# A nanobody against a Photobacterium GAF domain

Our target is a GAF domain-containing protein from Photobacterium. The site we are looking at combines an exposed strand, a neighbouring loop and a largely hydrophobic patch, bordered by a helix that carries an arginine and a histidine.

Here is the target: MHTEYSESENVIRRLNEIAQLYDKGFDAQMNALIQLGLERFNLDIGILAQVEGDTYTIRHCICPEHMPLMPGNQFEFGMTYCAVTCESNGVVAVEHVGNSDILGSHPAYRHFGLESYIAIPIHVGGVTWGTLNFSSPAPYPRAFKDIDTDTLQLMASWIETELVRRMQENER

And here is the starting nanobody: QLQLVESGGGLVQAGGSMRLSCAASGSIGDYLMGWHRQAPGKQRELVAAIRDGMTIYDDSVKGRFTISRDNTKNTVYLQMNSLKVEDTAVYYCARQPSLFSPLVYWGQGTQVTVSS

Co-folded model of the target and the binder:
Amino acid sequence: MHTEYSESENVIRRLNEIAQLYDKGFDAQMNALIQLGLERFNLDIGILAQVEGDTYTIRHCICPEHMPLMPGNQFEFGMTYCAVTCESNGVVAVEHVGNSDILGSHPAYRHFGLESYIAIPIHVGGVTWGTLNFSSPAPYPRAFKDIDTDTLQLMASWIETELVRRMQENER
Amino acid sequence: QLQLVESGGGLVQAGGSMRLSCAASGSIGDYLMGWHRQAPGKQRELVAAIRDGMTIYDDSVKGRFTISRDNTKNTVYLQMNSLKVEDTAVYYCARQPSLFSPLVYWGQGTQVTVSS
């Protein structure tokens, strides 16, 4: 029927399936990609957000039913963990924010209550477009490993390519 | 226990203004205070939230609505300007330790109706 795959091989297969959703639109692709990330990282909240100036806007998200997060919600960029992620220019992975030197004193910790966080900037044309991030209110039950951050990098590269492709189509 | 009582709702014409108030029976100073709304047939959605000067707005209301608080009166306000028919909803005040906390106290709601 099927072969048993590593977690990384399964992500690659799923990204290929998501590519087949092109005609269903970018929203359908991002919903599937964020769902893949939630499953892969076993986290509760997945967000693709755009940064424009000082404004952080949620473009796509999946979260538990009782959380009030919706596409179109806007935050001051400097008041989000994503300001740290964009400054790092790489993957930020924090298992327990309350114990973290990176995020534990950040205002977002107090305001949002997120204890685990893995995120990466999304670049388009060499410019920061936004972030892809996954998080939970509970600490992560293990350390994030290189394979976790490599997987997030793969997902980000996939989004960056798709954003460029769709933006080029619209500009024509 | 903590009670949140909204007031200031009612009927207003499109383009008009209205100010909602939420009086809390206890302290609001260490909490995220928010306004949510639920239109008929829709899910409740976050409109605005505030803590210590940090604010969150939905993009449909940013620039038109302003959330503010008075900690000495344990009261949160929502100033709504340039109202549109699509702003018609029941507006709820909420208090929670943080945005994603399941420990949310809700008010009873106040109806805002915007007529064209």

Every structure and binding effect you will meet here is predicted, and none is measured. Residues are numbered sequentially along each chain, without an antibody numbering scheme.

At the start, the binder's CDR2 and adjoining framework run along target G72 to F75, and CDR2 also reaches target R110 and H111. CDR3 lays L99 and F100 on the hydrophobic patch around target F112. Each mutant is built on the best design so far, which I call the current lead, and is compared with it.

## CDR3 and the target loop

We begin with Q96R, at a CDR3 glutamine that has no lasting contact with the target. What this mutant does to predicted binding is improve it greatly, and it becomes the current lead. The arginine rests against target P68, so its longer side chain probably spans a gap that glutamine leaves open.

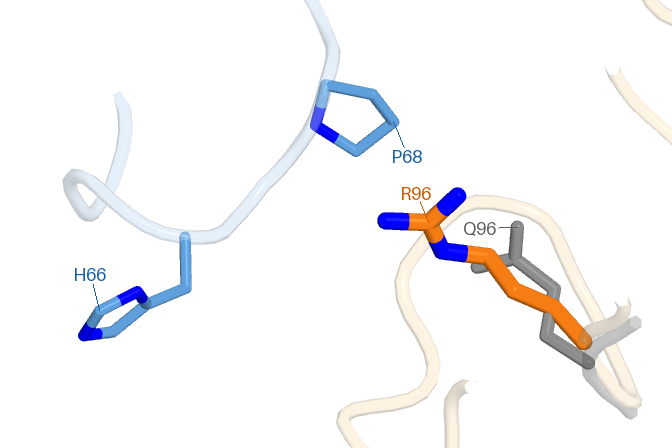
Q96R is shown beside target H66 and P68, with the old side chain in gray, the new one in orange and target residues in blue. Here and below, any dashes link polar atoms that lie close in one sampled model; the text goes by what most predictions agree on, which may be fewer bonds.

R96E reverses the charge of the arginine lying against target P68. With this mutation, the binder is predicted to hold the target far less firmly, so we keep R96. No reliable bound structure emerges, and we can only infer that a shorter, acidic side chain suits this spot poorly.

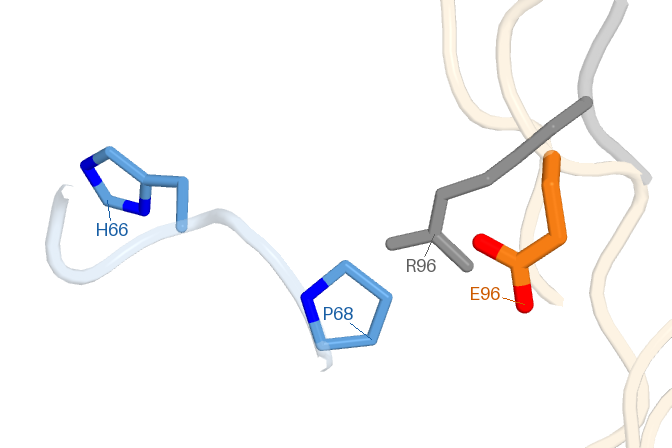
R96E is laid onto the earlier design's pose, near target H66 and P68.

## CDR2 along the strand and helix

G53D/Y57R changes two CDR2 residues. The glycine makes no regular contact, while the tyrosine shares a backbone hydrogen bond with target Q74. The computed effect on binding is an improvement, and both mutations go forward. R57 retains the backbone bond and adds packing and another hydrogen bond to target Q74, while D53 just grazes target M79. Those contacts may help, or replacing glycine may steady the loop; we cannot divide the credit.

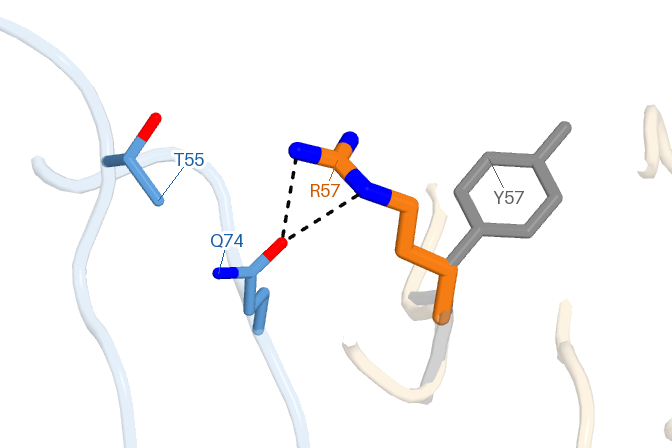
Y57R is shown with target T55 and Q74.

Now take R51E/S98Q. In CDR2, R51 lies against target R110 and H111, hydrogen bonding to the histidine and to the arginine's backbone despite the nearby like charge. In CDR3, S98 leans on target F112. What the pair does to modelled binding is essentially nothing, and the current lead stays. E51 forms a salt bridge with target R110 and still engages H111, but Q98 only brushes the surface, and binder F100 loses a backbone hydrogen bond to target F112. Gains and losses may cancel.

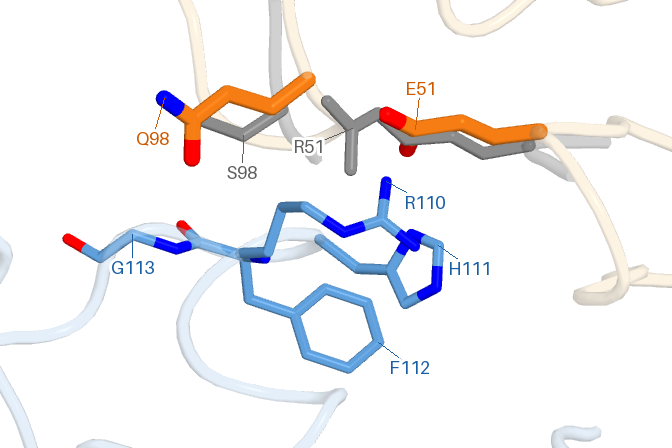
R51E/S98Q is shown with target R110, H111, F112 and G113.

## Around target H66 and Q74

P102L replaces a CDR3 proline that only skims target H66. With leucine there, the binder is expected to hold the target about as firmly, so proline stays. Leucine does settle against target H66, but binder R57 stops packing against target Q74, and the exchange seems to bring no net benefit.

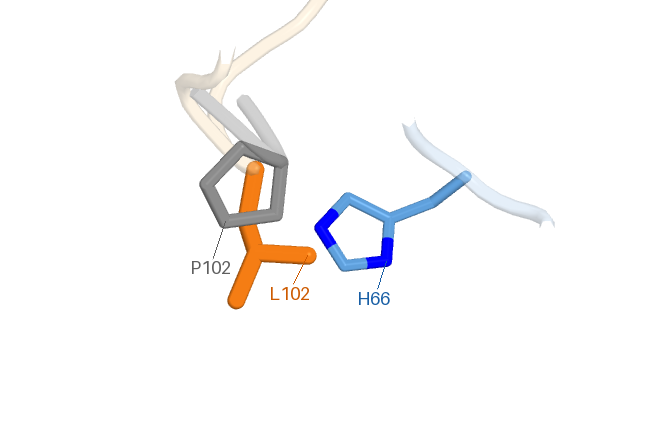
P102L is shown beside target H66.

R57Y/S101K changes the CDR2 arginine that bonds to and lies against target Q74, along with a CDR3 serine that has no stable contact. Judged against the current lead, the predicted effect is reduced binding, and neither mutation is kept. Y57 retains only the backbone bond, and K101 scarcely reaches target H66. Binder K62 gains a hydrogen bond to target Q74, apparently without making up the difference. Either mutation could be responsible.

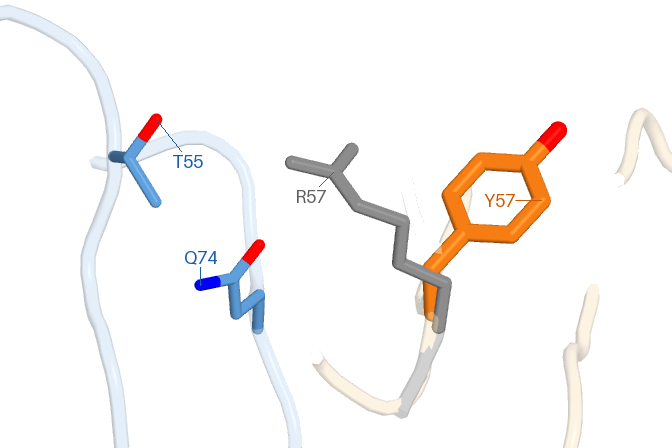
R57Y is shown with target T55 and Q74.

P102S puts a small polar residue in place of the CDR3 proline at the edge of target H66. This does essentially nothing to computed binding, and we leave it behind. Serine sits against target H66 as leucine does, which suggests that this contact counts for little.

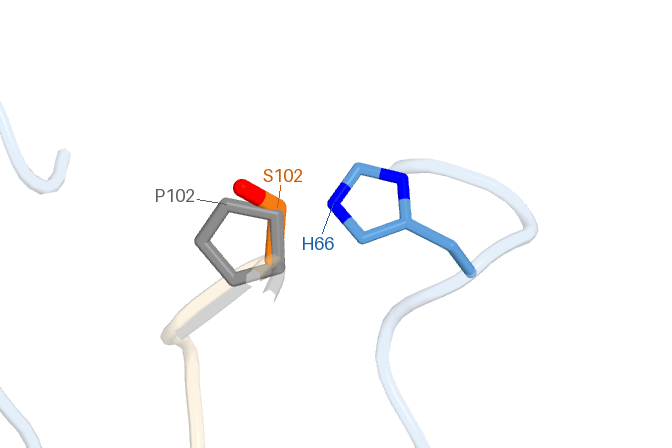
P102S is shown beside target H66.

## The hydrophobic patch

Consider M54F/T55L in CDR2. The methionine lies against target M79, H111 and F112, while the threonine lightly touches target Q74, F75 and E76. With these mutations, the binder is predicted to hold the target more firmly, and both join the current lead. F54 keeps the methionine's partners and adds target F75. L55 remains peripheral, and binder R57 loses its packing against target Q74. An aromatic ring plausibly fills this patch better, although no mutant separates it from the leucine.

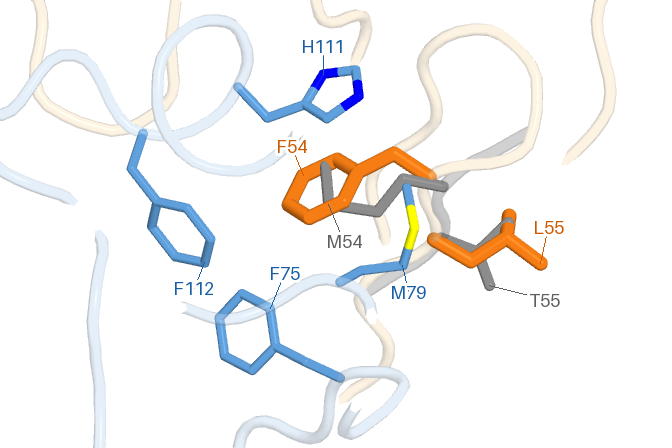
M54F/T55L is shown with target F75, M79, H111 and F112.

D58T/L99Y involves both loops. In CDR2, D58 hydrogen bonds to target N73. In CDR3, L99 nestles against target P68, F75 and F112 and shares a backbone bond with H111. The modelled effect on binding is neutral, so the current lead stands. Y99 preserves the leucine's contacts, reaches target L69 and hydrogen bonds to N73, which T58 now hardly touches. The tyrosine may be supplying what the threonine gives up.

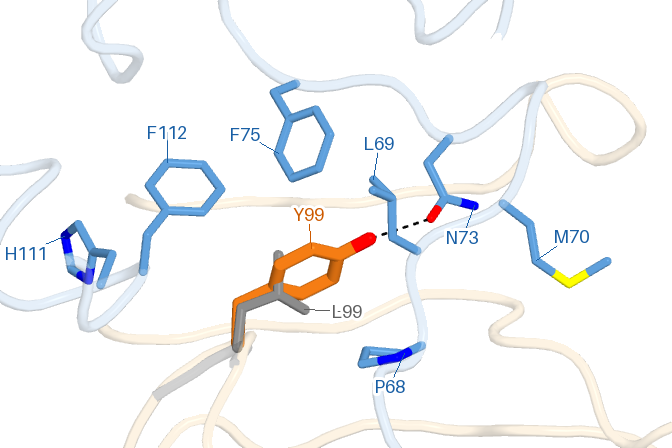
L99Y is shown among target P68, L69, N73, F75, H111 and F112.

## The helix at target R110

R51Y/D53M alters the CDR2 arginine that bonds to the backbone of target R110 and the aspartate that grazes target M79. What this does to predicted binding is reduce it sharply, and we discard it. Y51 still lies against target R110 and H111 but lacks the hydrogen bond, and M53 finds no consistent partner. The lost bond may matter, as may trading a charged residue for a greasy one with no target surface to cover.

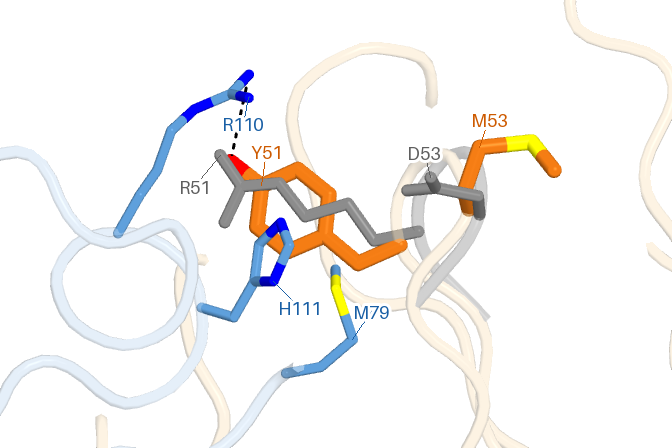
R51Y/D53M is shown with target M79, R110 and H111.

In D53G/S98P, both original residues make only glancing contact, the CDR2 aspartate with target M79 and the CDR3 serine with target R110 through G113. This mutant is expected to hold the target far less firmly and is set aside. Its placement is too uncertain for us to read contacts. Proline restricts the backbone and removes an amide hydrogen, so it might distort CDR3, while glycine might loosen CDR2.

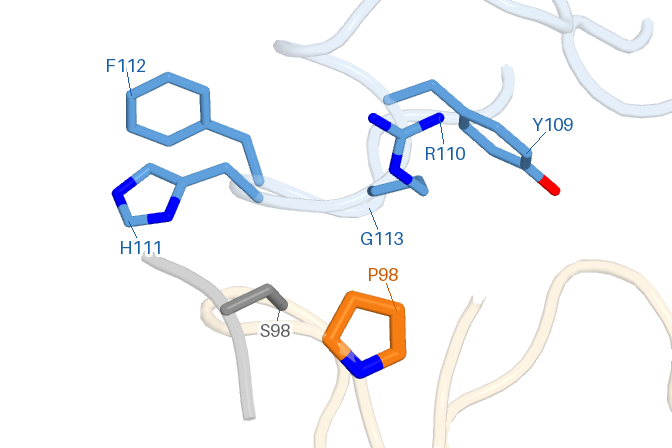
S98P is shown with target Y109 through G113.

R51D, on its own, replaces the arginine that lies against target R110 and H111 and bonds to the R110 backbone. The computed effect is a reduction in binding, so arginine stays. Aspartate makes a salt bridge with target R110 and a hydrogen bond to H111, yet gives up the backbone bond and packing at R110. Reach may matter more here than complementary charge, which would also fit the longer glutamate being tolerated alongside S98Q.

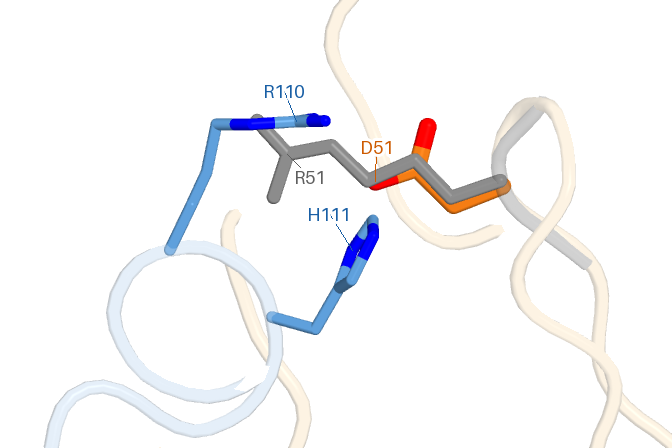
R51D is shown with target R110 and H111.

Next door in CDR2, D52A/L55V changes an aspartate that forms a salt bridge with target R110 and a leucine that skims target Q74 to E76. The pair reduces modelled binding and is not carried forward. A52 has no dependable contact, V55 stays marginal, and binder R51 shifts its hydrogen bond from the target R110 backbone to H111. The missing salt bridge is the likeliest cause, though valine could contribute.

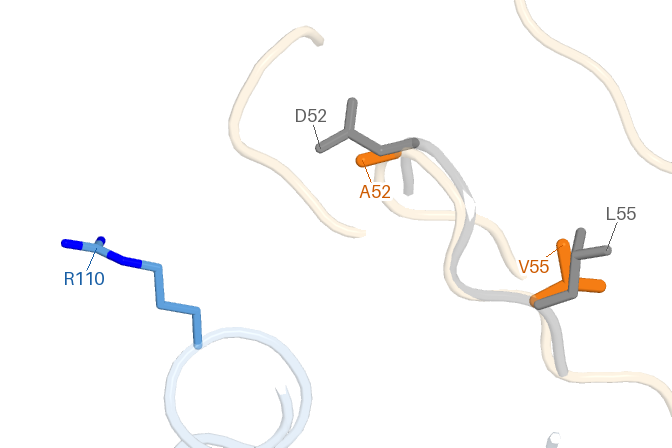
D52A/L55V is shown with target R110.

## The strand edge and its surroundings

R57Y/R96Q changes two arginines. In the current lead, R57 holds target Q74 only through the backbone, and R96 rests on target P68. With both replaced, the binder is predicted to hold on less firmly, so both remain. Y57 keeps the backbone bond and binder K62 gains a hydrogen bond to target Q74, but Q96 loses touch with P68. Given what Q96R does alone, position 96 probably explains much of the loss.

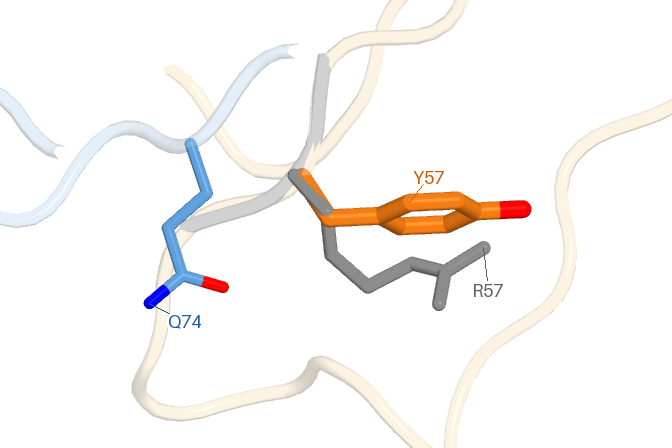
R57Y is shown beside target Q74.

L32V/R57F takes a CDR1 leucine with no persistent target contact, together with that same arginine paired to the target Q74 backbone. The expected effect on binding is a reduction, and the current lead is unchanged. V32 just brushes target H111, and F57 preserves the backbone bond. These contacts do not explain the loss.

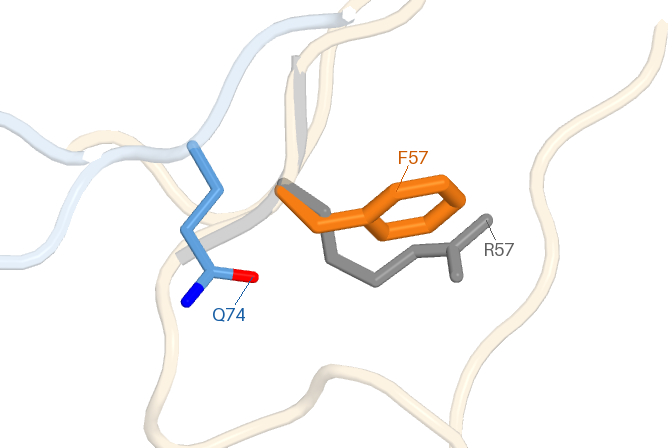
R57F, from the double mutant, is shown beside target Q74.

What about R57F alone, at that backbone pairing with target Q74? It does essentially nothing to predicted binding, so we retain arginine. The backbone bond survives, and binder K62 picks up a hydrogen bond to target Q74. The side chain at 57 therefore seems to matter little in this background. That points to L32V in the preceding mutant, perhaps because leucine supports the binding loops.

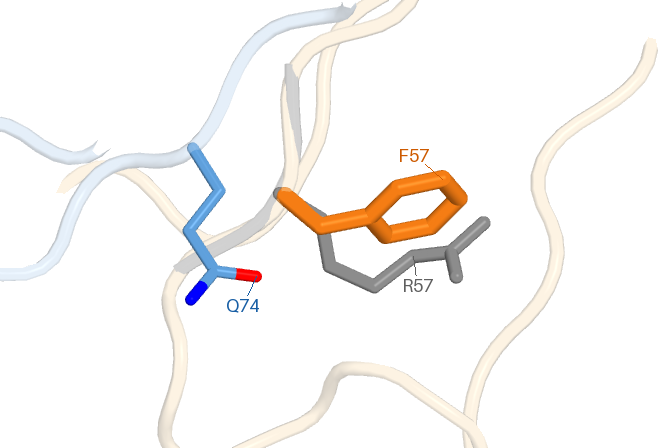
R57F is shown beside target Q74.

## The whole interface

The best design of the series carries G53D/M54F/T55L/Y57R/Q96R. Its predicted binding is far better than that of the starting nanobody, and its interface is modelled with confidence.

Here is its sequence: QLQLVESGGGLVQAGGSMRLSCAASGSIGDYLMGWHRQAPGKQRELVAAIRDDFLIRDDSVKGRFTISRDNTKNTVYLQMNSLKVEDTAVYYCARRPSLFSPLVYWGQGTQVTVSS

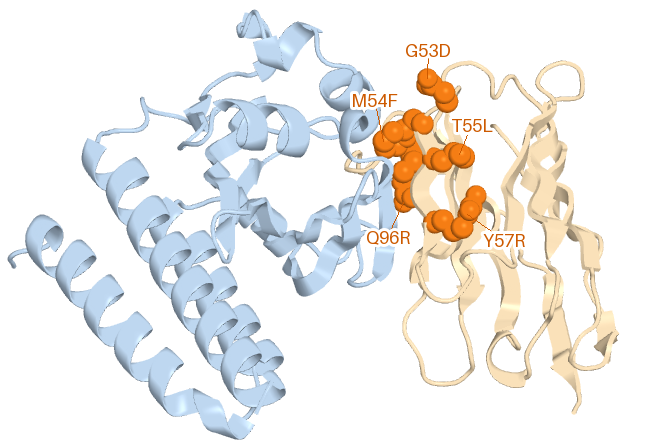
The final complex has the target in pale blue and the binder in pale orange, with side chains that differ from the start as orange spheres.

So what does this target want? The predictions favor large hydrophobic side chains at binder positions 54, 99 and 100, covering the patch around target F75 and F112, and an arginine at 96 to reach target P68. At the helix, they favor the long, hydrogen-bonding R51 beside an acidic D52 that pairs with target R110. Along the strand, binder positions 57 and 59 bond to target Q74 and G72 through the backbone, and there is some freedom of side chain at 57, as there is at 102 in CDR3.

The predictions argue against glutamate at binder position 96, aspartate at 51 and, by inference, shortening L32. They also favor keeping D53 and avoiding proline at 98, though that evidence comes only from paired mutations. Above all, they favor preserving reach and packing, since even a new salt bridge can leave modelled binding weaker.